# Editing an antibody against a phage tail assembly chaperone-like protein

The target is a phage tail assembly chaperone-like domain-containing protein from Sinirhodobacter populi, possibly just one domain of it. The site spans helical stretches and a loop near the C-terminus.

Target sequence: MIRASIYDANGAIIAVGLYPNAETLALNVPAGGGWIEGHVNPNSVYVADGNVVVRPDRPTACHVWDWSALTWVEDAGATASVWSALRAERDRRLDASDKYTAPDYPQTDEQRIARLAYRQDLRDLPENTVDPCNPDWPELPSQ

Starting antibody Fv: VH: EVQLVESGGGLVQPGGSLRLSCAASGFTFSRYAMSWVRQAPGKGLEWVSVIGKNGKTKYADSVKGRFTISRHNSKNTLYLQMNSLRAEDTAVYYCARGGRSLSVWGQGTTVTVSS VL: DIVMTQSPSFLSASVGDRVTITCRASQGISSTYLAWYQQKPGKAPKLLIYAADKLESGVPSRFSGSGSGTEFTLTISSLQPEDFATYYCQQNLNPPPLTFGQGTKLEIK

Predicted structure:
């Protein structure tokens, strides 16, 4: 039994498994691809010139791996998903702080002013965010 | 009254430098992202740069490495340092409040890059 | 970069006309990331509409926006004399590239 990882023409690992012999293993290799002995994590490596290379760390959630350039690139789709997640979390924080807007909520005038300013910073967050993959979340005022 | 007033425009030779200022009033300057947008004569609007309230910056490719956006929150002032100026940098430069939808604009300052 | 293309580039119309300006994005964007600006000669631009269909404070109700994906429209339901200006669409998904359309100049007929 051969423990192997199979890669395609782009150097992407497409299968990791146990193969009875080299003849059977070779039948599983796509055109322009190859195989290496052992099991590797397909999400952490690529193959170049028959060698396993560890990918650099993903710079931000706005990046996706580009198999033609063999590097991380900014992606509009990934960025749009990050914006959606940012707005959803902002809305959760607004909802969680709705209680501070009630006239009879037990708080000092100073606490109320600070909490309303926090809520305004949350409303303004999308328009004030330069990099959605590294946002500057307002902090809830301390007691 | 919310207001943005640009200054520092003028005539400069190619390869020269110029610093634009934008004075803000009527709002809490430190709580907003701020942008520069330019408009070449007879042309449309072109985004130049943005600075966040935490000081993070982004630049258009056409100006990256030559222009530097900065802010001085206690002076309510936004800056654009422009180095290695080229003829294609000739434009009216607008200061704007925001990083996405630009809700408040100054009246602009004119930069002319010509021999 | 997301390229924004406006049509028409020039439009001649009379007071009272209904006017429609179109903006096409080179790739799909959510309506959340589309804005419209008005600019009169010698003046700074003014934000009219954000998130494709939301009027900025102080903008007359004769202005409206709609659209999604790659195609967005600005409509003026009954043109007024003060509406003769150049109009720009803007995508604001990610700076850079934050991009504007090339503009639509609306002139009196």

HC and LC mark the antibody's heavy and light chains, each numbered sequentially; unmarked residues belong to the target. All structures and binding effects here are computed, not measured. Each design is compared with the reference, the best design so far.

## 1. HC R100F

HC R100, in CDR-H3, rests against W83 and E127. Can an aromatic ring take its place?

Result: Predicted binding is much weaker, and the antibody cannot be placed reliably. Arginine may suit a spot between an indole and a carboxylate in a way that uncharged phenylalanine does not.

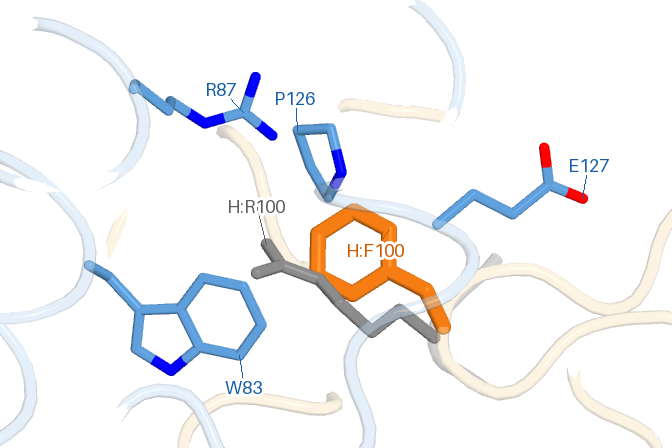
HC R100F near W83, R87 and E127, with the old side chain gray, the new one orange and target residues blue. Only one of the repeated predictions is pictured each time, with dashes for its possible hydrogen bonds; the text follows the consensus of the predictions, so the two can differ.

## 2. LC N94D

LC N94, in CDR-L3, only grazes T79. What does a negative charge do here?

Result: The calculation shows little change. Aspartate brushes T79, W83 and V130 through P132, apparently too lightly to matter, while LC L93 loses its backbone hydrogen bond to W83.

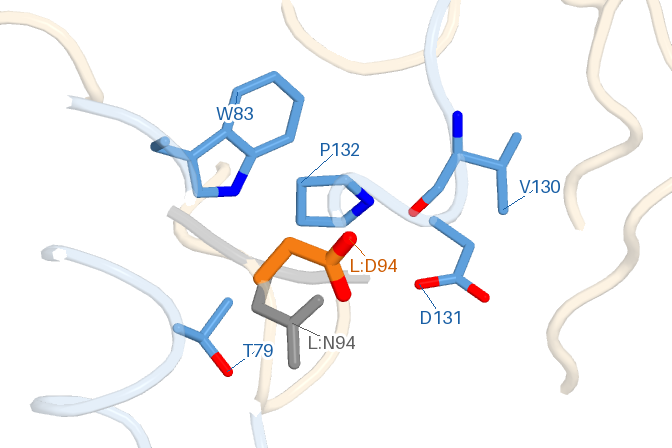
LC N94D with T79, W83, V130 and D131.

## 3. HC K56S + HC S101T

HC K56 in CDR-H2 hydrogen-bonds to N134, and HC S101 in CDR-H3 to E127. How do serine and threonine compare?

Result: Predicted binding is about the same. HC S56 lies against V130, and HC T101 keeps only the backbone bond to E127. New bonds from HC N54 and HC R100 may offset the losses, which include LC L93's contacts with A80 and W83.

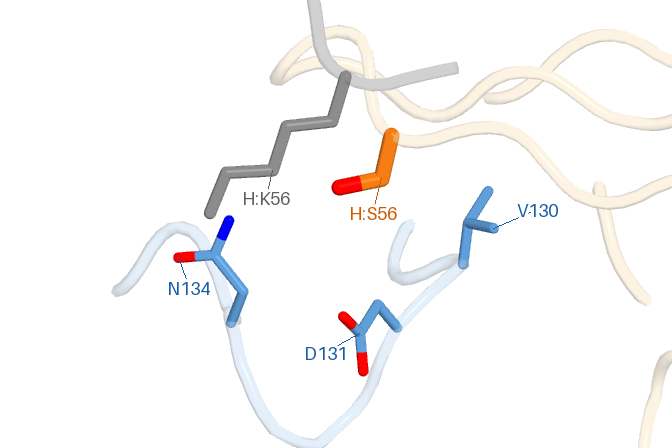
HC K56S with V130, D131 and N134.

## 4. HC R31Y

HC R31, in CDR-H1, forms a salt bridge with D121 and hydrogen bonds to A117 and N128. Can tyrosine stand in?

Result: The edit is computed to be strongly unfavorable, leaving no dependable binding geometry. Tyrosine can donate a hydrogen bond but cannot supply the charge that pairs with D121, a likely cause.

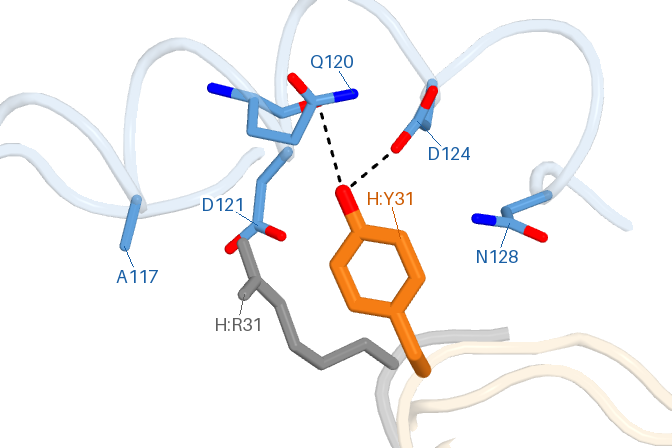
HC R31Y with A117, D121 and N128.

## 5. HC R100E

HC R100 contacts W83 and E127, with R87 in the vicinity. What if its charge is reversed?

Result: The calculation strongly disfavors this, and the pose becomes uncertain. Glutamate could in principle pair with R87, but it may repel E127 and, like phenylalanine, lacks arginine's long cationic side chain.

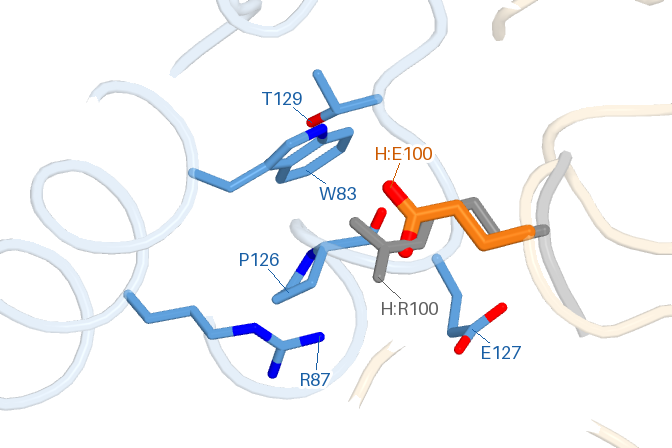
HC R100E overlaid on the reference pose, with W83, R87 and E127.

## 6. HC G98R + LC Y33H

HC G98 in CDR-H3 hardly reaches E127, while LC Y33 in CDR-L1 leans on W83. How do arginine and histidine fare?

Result: The pair is expected to hurt, and no trustworthy pose emerges. Arginine might crowd the loop, or histidine might cover W83 less well; the effects cannot be separated.

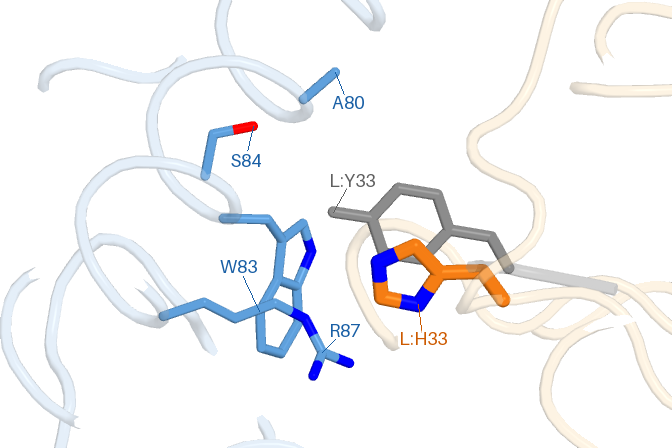
LC Y33H overlaid on the reference pose, with A80, W83 and R87.

## 7. LC Y33F

LC Y33 sets its ring against W83. What happens without its hydroxyl?

Result: Predicted binding is stronger, and this becomes the reference. Phenylalanine keeps the same contact, so the contacts alone do not explain the gain. A wholly nonpolar ring may be easier to bury beside tryptophan.

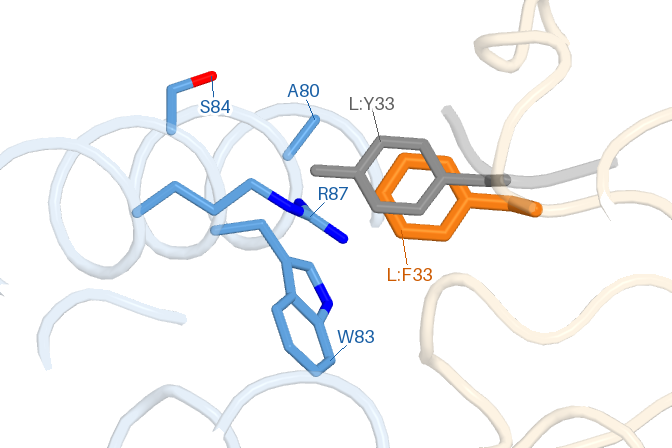
LC Y33F with A80, W83 and R87.

## 8. HC R100S + HC S101N

In the new reference, HC R100 touches W83 and E127 and sits near the like-charged R87; HC S101 just brushes E127. What do two neutral polar residues offer?

Result: The combination is computed to be very unfavorable, with no credible placement. Losing arginine is a plausible cause, given designs 1 and 5, though HC S101N may contribute.

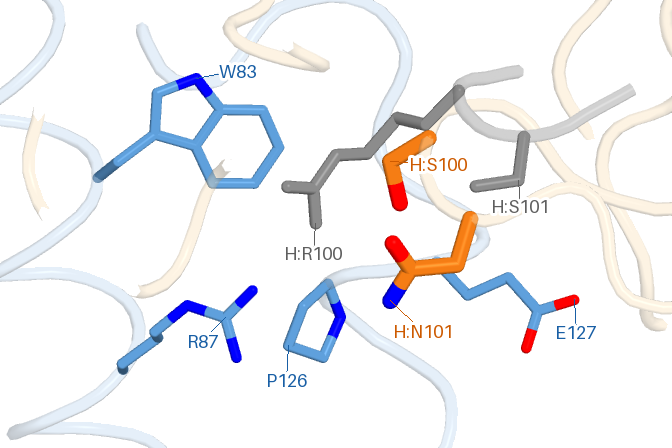
HC R100S + HC S101N with W83, R87 and E127.

## 9. HC G99A

HC G99, in CDR-H3, makes only marginal contact with E127 in the reference. What does an added methyl group do?

Result: The edit is favored by the calculation and joins LC Y33F in the reference. Alanine forms a backbone-to-backbone hydrogen bond with E127 and nestles against N128, while HC R100 gains a bond to the V130 backbone. The methyl probably fills a small space and steadies the loop.

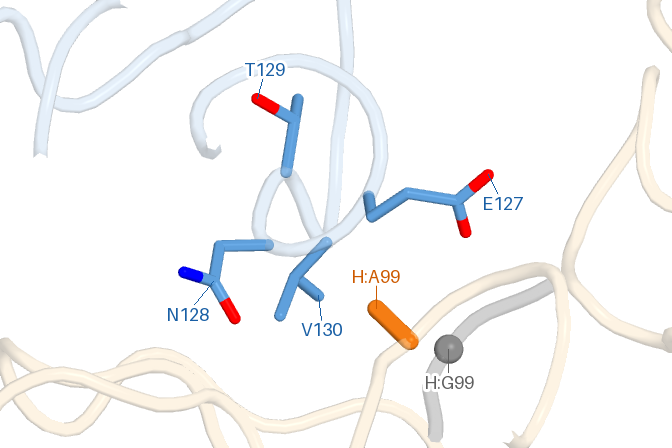
HC G99A with E127, N128 and V130.

## 10. HC Y32K + LC T32E

HC Y32 in CDR-H1 skims D124 and N128, and LC T32 in CDR-L1 skims R87. How do charged replacements behave?

Result: Together they are expected to help, and both are carried forward. HC K32 forms a salt bridge with D124, and LC E32 lies along R87 and forms another. Charge matching likely outweighs the hydrogen bonds lost by HC R31 and HC R100, though neither edit can be credited alone.

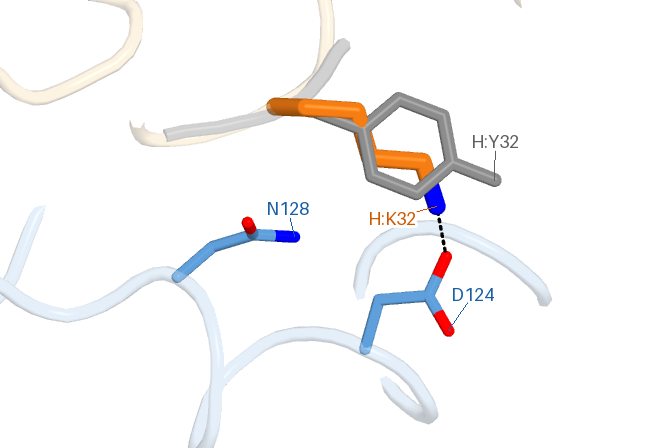
HC Y32K with D124 and N128.

## 11. HC K53R

HC K53, in CDR-H2, forms a salt bridge with D121. Does the choice of cation matter?

Result: The edit is computed to be roughly neutral, so lysine stays. Arginine keeps the bridge, suggesting either cation serves, while HC A99 loses its packing against N128.

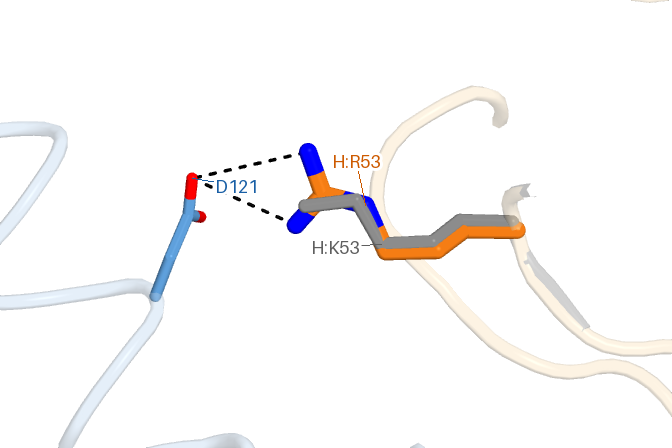
HC K53R with D121.

## 12. HC A99M + LC F33Y

HC A99 bonds to the E127 backbone and touches N128; LC F33 covers A80 and W83. What follows from a longer side chain plus the restored hydroxyl?

Result: Predicted binding is far weaker. Methionine reaches T129 and V130, while tyrosine leaves A80 and W83 and only grazes R87. HC K53 loses its bridge to D121, and HC R31 its bond to A117. Methionine's bulk may shift the antibody, but the pair also undoes design 7, so either edit could contribute.

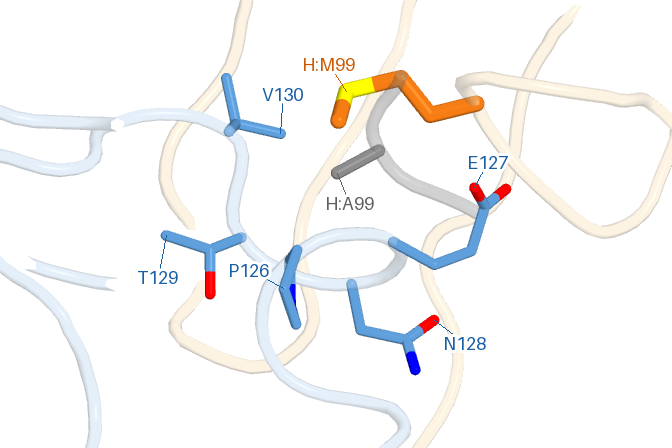
HC A99M with E127, N128, T129 and V130.

## 13. HC A99N

HC A99 pairs its backbone with E127 and its methyl with N128. How does a polar amide compare?

Result: Asparagine is strongly disfavored by the calculation. It retains backbone bonding to E127 and adds a bond to the T129 backbone, but no longer packs against N128. The position may be too tight for more than a methyl, or burying an amide may cost more than its bond repays.

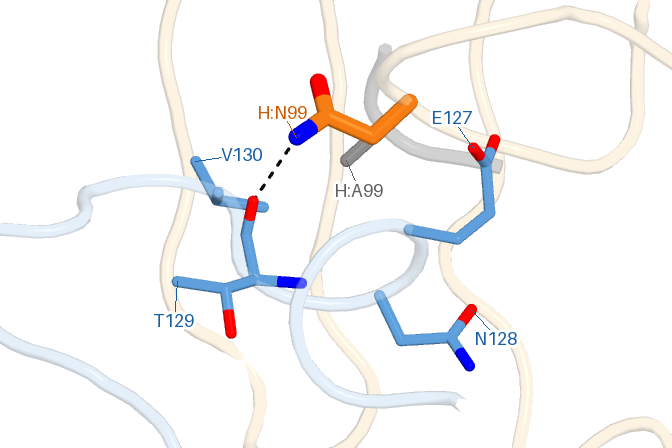
HC A99N with E127, N128 and T129.

## 14. HC A33T

HC A33, in CDR-H1, touches N128 and bonds to it through the backbone. What does threonine bring?

Result: Predicted binding hardly moves, and alanine stays. Threonine adds a hydrogen bond to the N128 backbone, and HC K58 gains a bridge to D131. Lost packing at HC K56 and HC A99 may cancel those gains.

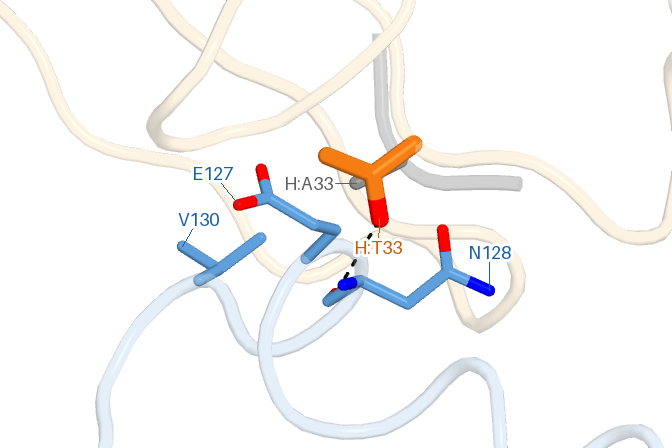
HC A33T with E127, N128 and V130.

## 15. LC P95I

LC P95, in CDR-L3, contacts C62, E74, T79 and P132, with a backbone bond to T79. Can isoleucine fill the role?

Result: The calculation has no clear preference, so proline remains. Isoleucine touches E74 and D75 instead; the contacts do not explain why giving up the others costs so little.

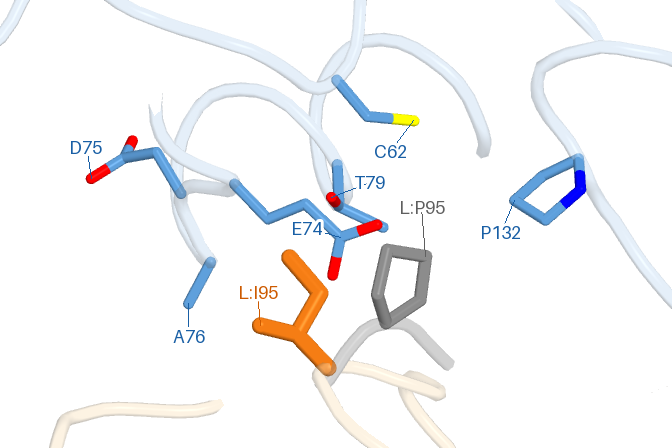
LC P95I with C62, E74, D75, T79 and P132.

## What this target wants

The best design overall is design 10, carrying HC Y32K + HC G99A + LC T32E + LC Y33F. Its predicted binding is much stronger than the start's, with moderate confidence in the modelled interface.

Final sequence: VH: EVQLVESGGGLVQPGGSLRLSCAASGFTFSRKAMSWVRQAPGKGLEWVSVIGKNGKTKYADSVKGRFTISRHNSKNTLYLQMNSLRAEDTAVYYCARGARSLSVWGQGTTVTVSS VL: DIVMTQSPSFLSASVGDRVTITCRASQGISSEFLAWYQQKPGKAPKLLIYAADKLESGVPSRFSGSGSGTEFTLTISSLQPEDFATYYCQQNLNPPPLTFGQGTKLEIK

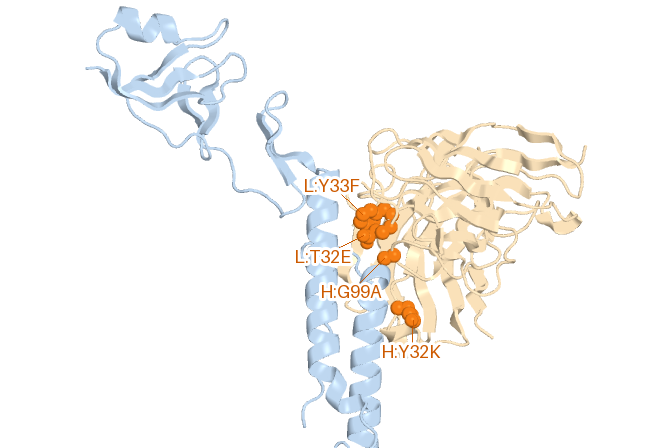
The final complex, with the target pale blue, the antibody pale orange and the edited side chains as orange spheres.

The predictions favor matching the site's charges: arginine at HC 31 and either lysine or arginine at HC 53 for D121, plus lysine at HC 32 for D124 together with glutamate at LC 32 for R87. Against W83, they favor phenylalanine at LC 33 and arginine at HC 100, despite the nearby R87. At HC 99, alanine suits the backbone contact with E127 and the close fit against N128.

The calculations tolerate the substitutions tried at HC 33, HC 56, HC 101 (threonine), LC 94 and LC 95. They argue against replacing HC R31 or HC R100, restoring the LC 33 hydroxyl, or growing HC 99 beyond alanine, even when that adds a hydrogen bond.